Side-chain replacements in a minibinder against 4-oxalocrotonate tautomerase

The target is 4-oxalocrotonate tautomerase.

Target sequence: MPISLTLTEGVIAADKAPIAVARITESFLKHHGLAGNRIMTANVTAHLNILPKGQTFAGGKPVDGAWIETKTPSFALASHDIQTAFFGEATDILHELSGGALARDRIWSNGVHAVDGTWNLHGRPMTNDALAGAITAG

Starting binder sequence: SSEEWYRKELKIIRDAKRGHRKDLAENEDQLRNDRSLSRAQRSDTRSRIKILRVMLASLSRKERKLIRDHQ

Here is the predicted structure of the unmutated complex.
């Protein structure tokens, strides 16, 4: 399950950006009851993208900001309540780690669900059925 | 504070359980009542129900532990 975090350079201190990734990953696991699950902990992955000032836009105009994007199997982030709780907490984490300088209205997020079987681990398609087995074992 | 941390953690668990229970109920209803689901869609729905039950069971265990540890 990839998490993509994109930041305009400087909105969060460079040494705090990995902390944001760690806290957002833990938030995802907690909201799914998967905190401490071995398989899910190893495979809820993230990449961090730092873009230069002037290379991030809203309404076609340069803005400094942050973007949280998820691509998950369909079981995860499946309801409005879970989406609200997770994306809300992820937004709060970024706001706090910026020292309050990155306003919440400059933090955008969205999620995408993979068609069943198109989310892969180790080059192997993971259906929700396969993930059910892996989650139970871990 | 310790009390603030406890309340925040408990709220996370309970809100998560509420959301997953709604999802579970919707998927169960869909499986029972939606005659337009294909074979593949029904299979996927069963798999989602399975995962939801695992997540809810885990959240219930974490809730009981959190309450017990706070006493």

All structures and binding outcomes here are computed predictions, and none comes from an assay.

1. The first variant changes the binder's lysine 22 to glycine and isoleucine 51 to leucine. It is predicted to bind more weakly than the starting design, which remains the baseline. In the first helix, Gly22 cannot keep the lysine's salt bridge to target Asp81. In the second, Leu51 meets the same target residues as isoleucine: Phe75, Asn128 and Ala132. The lost charge pair, glycine's flexibility or leucine's different branching could each be responsible.

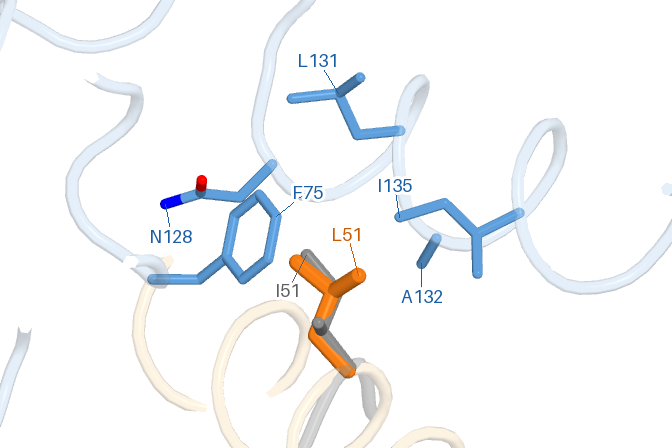
Isoleucine 51 to leucine beside target Phe75, Asn128 and Ala132, with the old side chain gray, the new one orange and target residues blue. These views use one predicted model apiece and draw its polar contacts as dashes; the discussion ignores those that don't recur across predictions.

2. As a result of changing glycine 19 to tyrosine and leucine 59 to threonine, predicted affinity is lost. Tyr19, in the first helix, reaches target Asp81 and Ile82, which glycine only grazes, while Thr59 keeps the contact with target Gly33. However, binder His20 leaves target Ile82 and moves its hydrogen bond from the backbone of target His31 to that of His32. The new ring may crowd its neighbour.

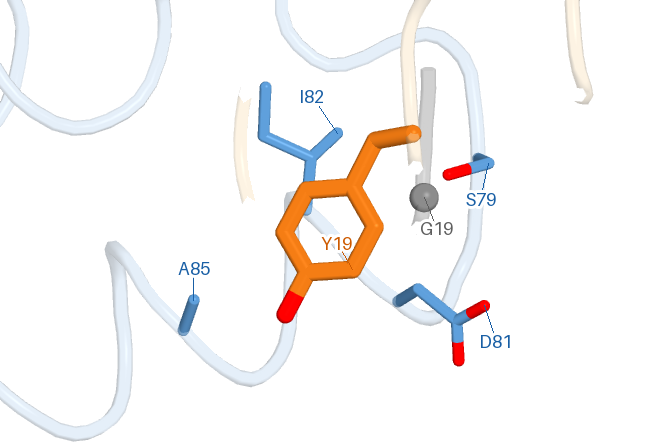
Glycine 19 to tyrosine, with target Ser79, Asp81, Ile82 and Ala85.

3. The complex bearing serine 47 to alanine and arginine 48 to alanine is predicted to be looser than the baseline. Both sit in the second helix. Ala47 preserves the contacts with target Asn128 and Asp129, but Ala48 scarcely reaches target Phe75, against which the arginine lies. Binder Met55 also loses Phe75, suggesting that leaving this aromatic ring uncovered is costly.

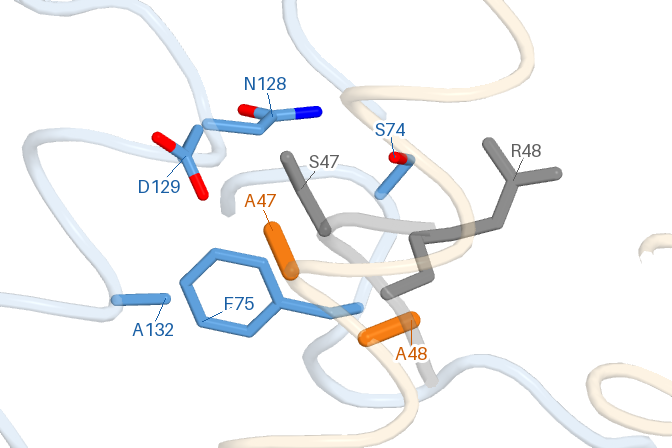
Serine 47 and arginine 48 to alanine, with target Ser74, Phe75, Asn128 and Asp129.

4. Should histidine 20 be changed to methionine and methionine 55 to tyrosine, predicted recognition of the target deteriorates sharply. The variant cannot be placed reliably on the target. In the baseline, His20 hydrogen-bonds to the backbone of target His31 and rests against His32 and Ile82, while Met55 lies among target His32, Leu34 and Phe75. Methionine cannot supply that hydrogen bond, and a rigid tyrosine may not fit where a flexible chain does.

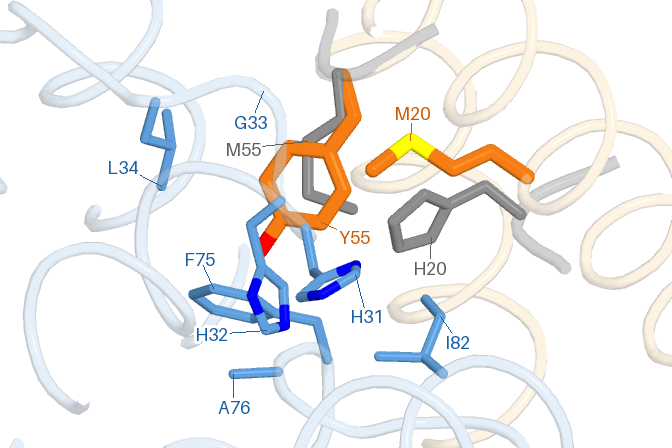
Methionine 55 to tyrosine and histidine 20 to methionine, with target His31, His32, Leu34, Phe75 and Ile82.

5. A variant with alanine 16 to isoleucine and isoleucine 51 to lysine is built from the baseline. It is predicted to be a far weaker binder, with no dependable binding arrangement. The baseline's small Ala16, in the first helix, sits against target His31, where isoleucine may lack room. Lys51 would bring a charge to the nonpolar surface of target Phe75 and Ala132, another plausible penalty.

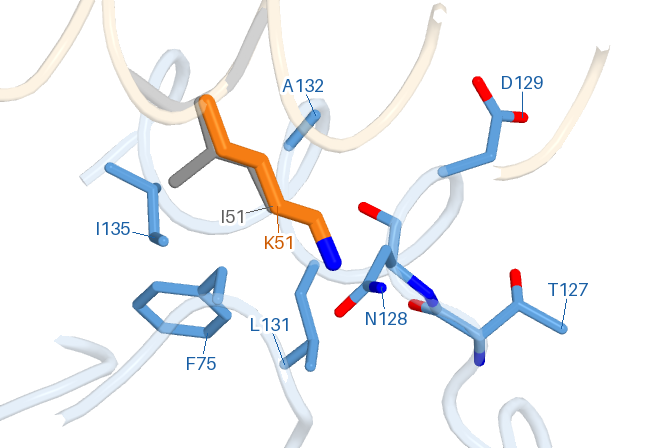
Isoleucine 51 to lysine, laid onto the earlier design's pose, with target Phe75, Asn128 and Ala132.

6. With serine 47 to glycine and isoleucine 51 to valine, predicted affinity is gained, and this variant becomes the baseline. Gly47 largely withdraws from target Asn128 and Asp129, while Val51 retains target Phe75, Asn128 and Ala132. Binder Arg48 gains a hydrogen bond to target Ser74, although it also does so in the weaker first variant. Two smaller residues a turn apart may let the second helix settle more comfortably.

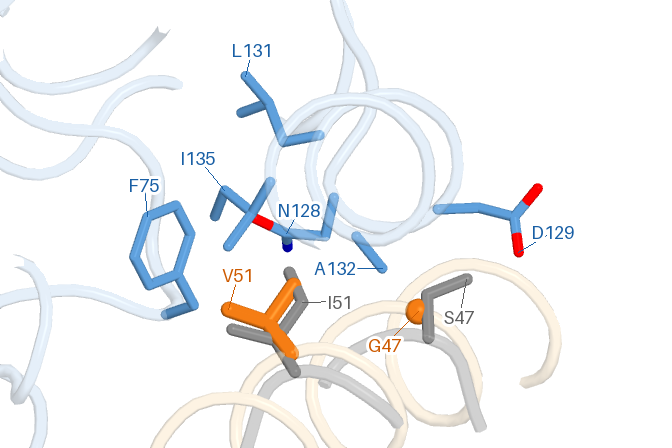
Isoleucine 51 to valine and serine 47 to glycine, with target Phe75, Asn128, Asp129 and Ala132.

7. The complex bearing arginine 48 to leucine and valine 54 to alanine is expected to be much looser than the baseline, and its geometry is uncertain. Arg48 hydrogen-bonds to target Ser74 and lies along Phe75 and Asn128, whereas leucine has neither its reach nor its polar tip. Val54, in the second helix, only brushes target Ala132, Ile135 and Thr136, so losing the arginine is the likelier cause.

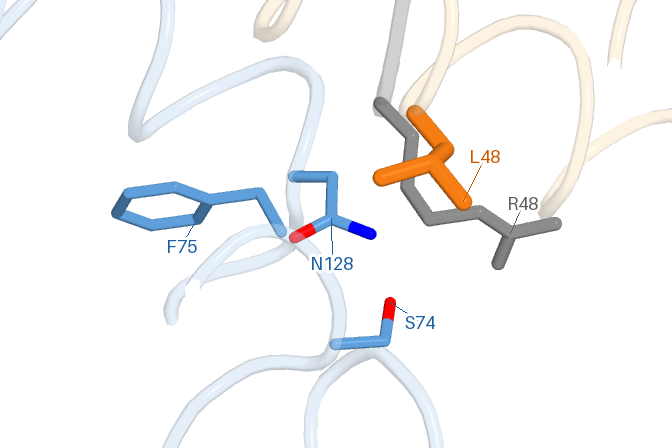
Arginine 48 to leucine, with target Ser74, Phe75 and Asn128.

8. Should glycine 47 be changed to alanine and valine 51 to methionine, modelled recognition deteriorates. Ala47 restores contact with target Asn128 and Asp129. Met51 keeps target Phe75 and Ala132, leaves Asn128 and extends to Leu34 and Ile135, while binder Met55 loses Phe75. The longer side chain appears to compete with its neighbour for the same surface.

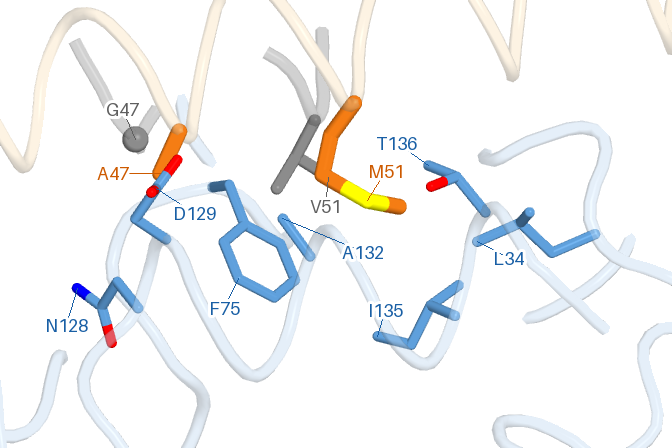
Valine 51 to methionine and glycine 47 to alanine, with target Leu34, Phe75, Asn128, Ala132 and Ile135.

9. The variant with aspartate 23 to alanine and valine 54 to isoleucine is predicted to be the stronger binder, and it becomes the baseline. Ala23, in the first helix, rests against target Ala78, which the aspartate hardly meets. Ile54 firms up a marginal contact with target Ala132. Both nonpolar side chains suit these methyl groups, and either may contribute. The gain comes although binder His20 loses its hydrogen bond to target His31.

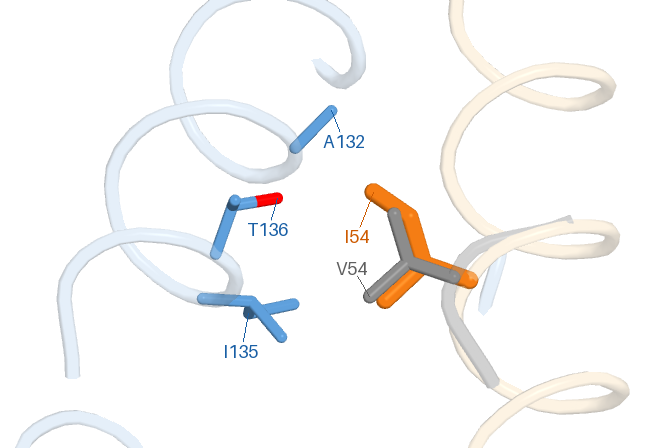
Valine 54 to isoleucine, with target Ala132, Ile135 and Thr136.

10. As a result of changing histidine 20 to tryptophan and leucine 59 to arginine, much predicted affinity is lost. Trp20 trades target Ile82 for Phe75 and hydrogen-bonds to the backbone of target His32. Arg59, in the second helix, adds a hydrogen bond to the backbone of target Gly33. But the binder shifts, breaking the salt bridge from its Glu9 to target Lys30 and separating its Ala16 from target His31. The added bulk probably displaces the first helix.

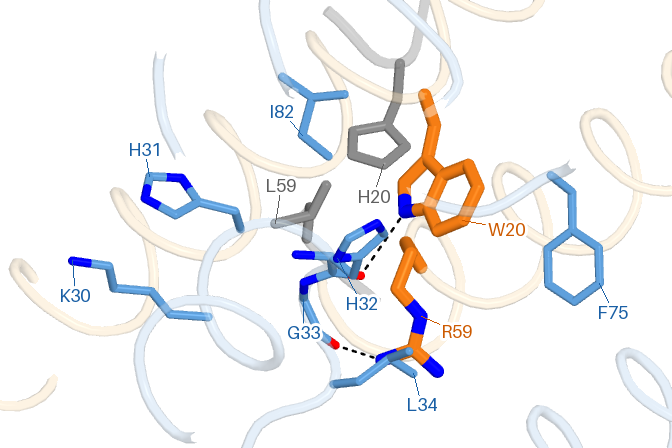
Histidine 20 to tryptophan and leucine 59 to arginine, with target His31, His32, Gly33, Phe75 and Ile82.

11. The complex bearing aspartate 15 to threonine and aspartate 44 to glutamate is predicted to be tighter, so both replacements enter the baseline. Thr15, in the first helix, just reaches target Ala85, where aspartate has no lasting contact. In the second helix, the longer Glu44 hydrogen-bonds to target Ser74 instead of Asn128, though it stays near the like-charged target Asp116. The new hydrogen bond may help, but its effect cannot be separated from that of Thr15.

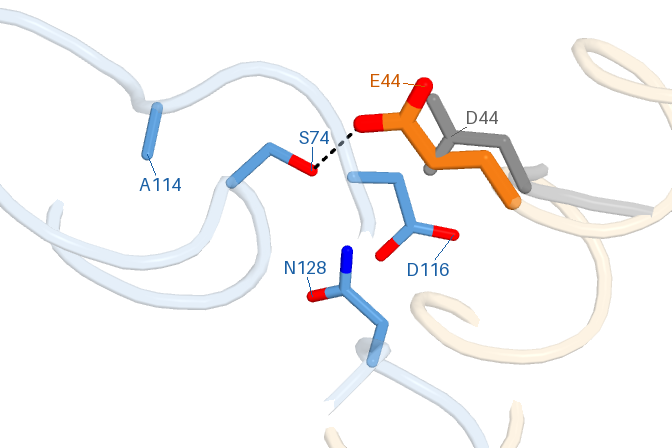
Aspartate 44 to glutamate, with target Ser74, Ala114, Asp116 and Asn128.

12. Should valine 51 be changed to tryptophan and methionine 55 to lysine, predicted recognition deteriorates severely, and no trustworthy complex emerges. In the baseline, Val51 and Met55 together cover target Phe75, along with His32, Leu34 and Ala132. Tryptophan probably overfills the valine's space, while lysine brings a charge into a largely nonpolar patch.

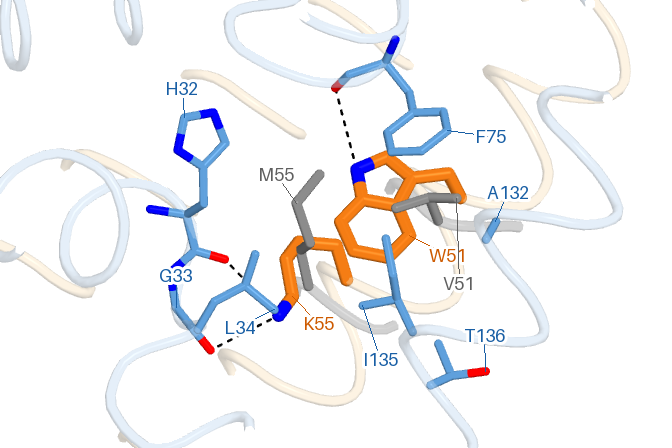
Valine 51 to tryptophan and methionine 55 to lysine, with target His32, Leu34, Phe75 and Ala132.

13. The variant with arginine 48 to glutamine and methionine 55 to phenylalanine is computed to be the weaker binder. Gln48 hydrogen-bonds to both the side chain and backbone of target Ser74 and keeps Phe75, but loses Asn128. Phe55 meets the same target residues as methionine. With so much preserved, the contacts explain little, though arginine's length and charge or methionine's flexibility may matter.

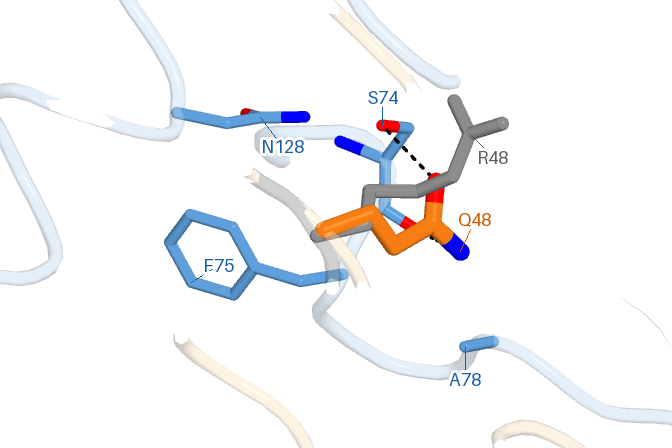
Arginine 48 to glutamine, with target Ser74, Phe75, Ala78 and Asn128.

14. With glutamate 44 to phenylalanine and leucine 52 to isoleucine, predicted affinity is lost. Phe44 lies against target Asp116, Gly117 and Thr127 and forms a backbone hydrogen bond to Asn128, but gives up Ser74. Binder Arg48 gains a salt bridge to target Asp116. Position 52, in the second helix, only skims target Phe75 either way. A hydrophobic ring may suit this polar surface poorly, even though it removes a charge repulsion.

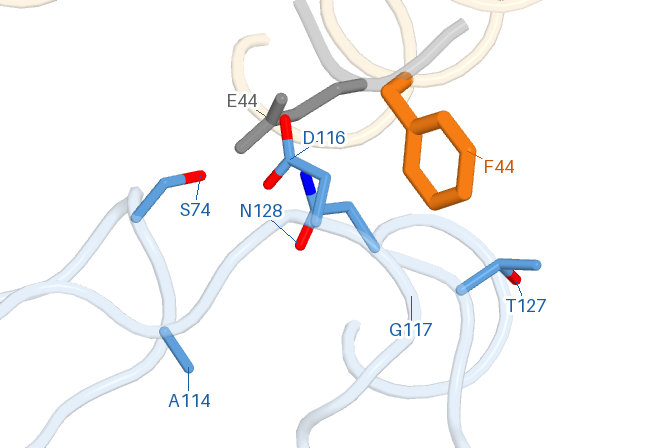
Glutamate 44 to phenylalanine, with target Ser74, Asp116, Gly117, Thr127 and Asn128.

15. The complex bearing histidine 20 to arginine and leucine 59 to valine is predicted to be far looser, with no credible placement of the binder. The baseline's His20 fits against target His32 and Ile82, and Leu59 covers target Gly33. A long, charged arginine may be a poor substitute for the compact ring, and the shorter valine may fit less well over the glycine.

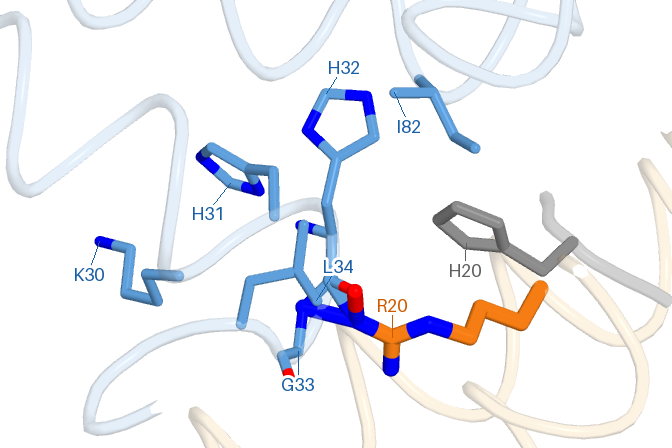
Histidine 20 to arginine, with target His31, His32 and Ile82.

16. Should glutamate 44 be changed to leucine and lysine 62 to serine, modelled recognition deteriorates. Leu44 loses target Ser74 and Asp116, making only a backbone hydrogen bond to Asn128. Lys62, in the second helix, touches target Gly33 and hydrogen-bonds to the backbone of Ala35, and serine does neither. The salt bridge from binder Arg48 to target Asp116 reappears but seemingly cannot compensate.

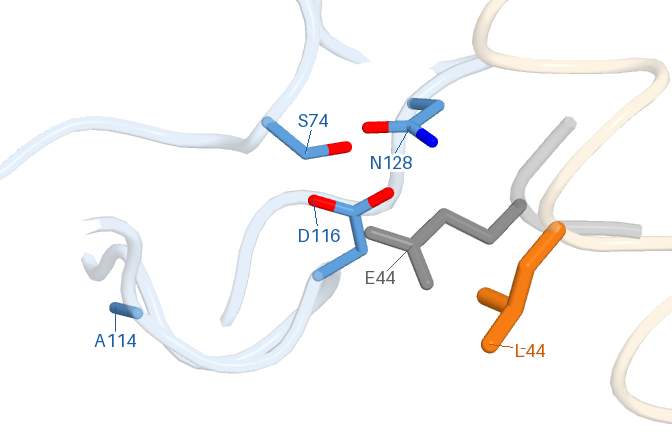
Glutamate 44 to leucine, with target Ser74, Ala114, Asp116 and Asn128.

17. The variant with isoleucine 12 to leucine and glutamate 44 to lysine is predicted to be neither stronger nor weaker, so the baseline stands. Leu12, in the first helix, sits more firmly against target Lys30 and His31. Lys44 trades the hydrogen bond to target Ser74 for a backbone one to Asn128, and binder Arg48 again pairs with target Asp116. Position 44 may tolerate either charge, unless Leu12 masks a loss.

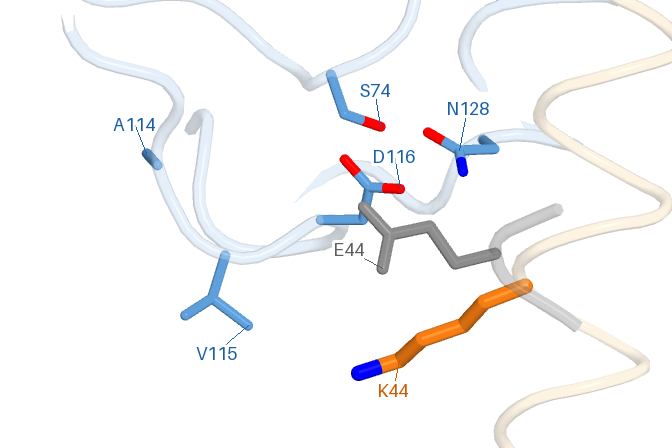
Glutamate 44 to lysine, with target Ser74, Ala114, Asp116 and Asn128.

18. As a result of changing lysine 22 to glutamine and isoleucine 54 to valine, predicted affinity is neither gained nor lost, and the baseline is kept. Gln22 gives up the salt bridge to target Asp81, but binder Arg18 takes it over, which may explain the tolerance. Val54 loses target Ala132 with no evident penalty, hinting that Ala23 matters more to the gain in variant 9.

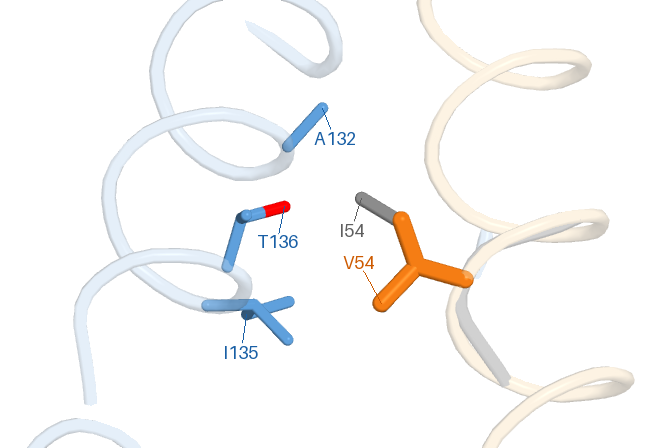
Isoleucine 54 to valine, with target Ala132, Ile135 and Thr136.

19. The complex bearing glutamate 44 to leucine and leucine 52 to valine is expected to be looser than the baseline. Leu44 touches target Asp116 and makes the backbone hydrogen bond to Asn128, but loses Ser74. Val52 remains peripheral, and binder Ala23 loses target Ala78. Every hydrophobic replacement at position 44 accompanies a predicted decline, suggesting a preference for polar residues, although none is tested alone.

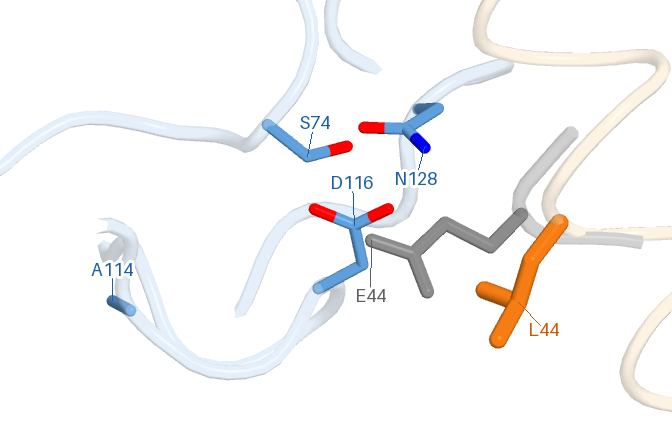
Glutamate 44 to leucine, with target Ser74, Ala114, Asp116 and Asn128.

The best design is variant 11, which is predicted to bind far better than the start, through a confidently modelled interface. It carries Thr15, Ala23, Glu44, Gly47, Val51 and Ile54.

Final binder sequence: SSEEWYRKELKIIRTAKRGHRKALAENEDQLRNDRSLSRAQRSETRGRIKVLRIMLASLSRKERKLIRDHQ

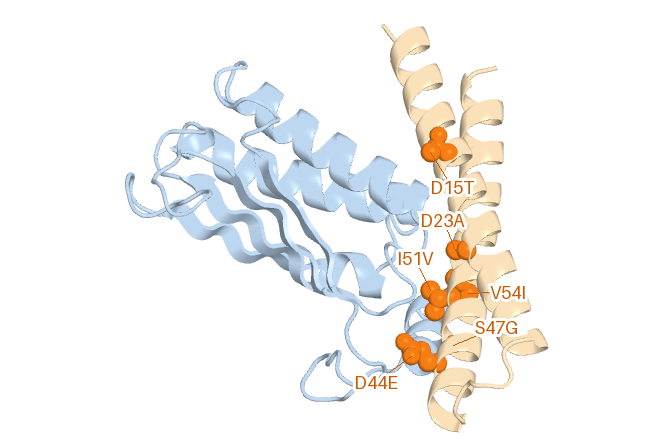
The whole final complex, with the target pale blue, the binder pale orange and side chains that differ from the start as orange spheres.

Because replacements come in pairs, the preferences at single positions are inferences. The predictions favor a binder that covers target Phe75 with three side chains: a long arginine at 48, which also hydrogen-bonds to target Ser74, a compact, branched valine at 51 and a flexible methionine at 55. They also favor histidine at 20, against target His32 and Ile82, with small residues at 16, 19, 23 and 47.

Around this core, the favored binder has a polar side chain at 44, leucine at 59 over target Gly33, lysine at 62 reaching the backbone of target Ala35, and charged partners for target Lys30, Asp81 and Asp129 at 9, 22 and 50. Position 54 appears to accept valine or isoleucine. The predictions disfavor bulk or charge at 51 and 55, replacing His20, shortening Arg48, hydrophobic residues at 44, and larger side chains that add contacts by displacing existing ones.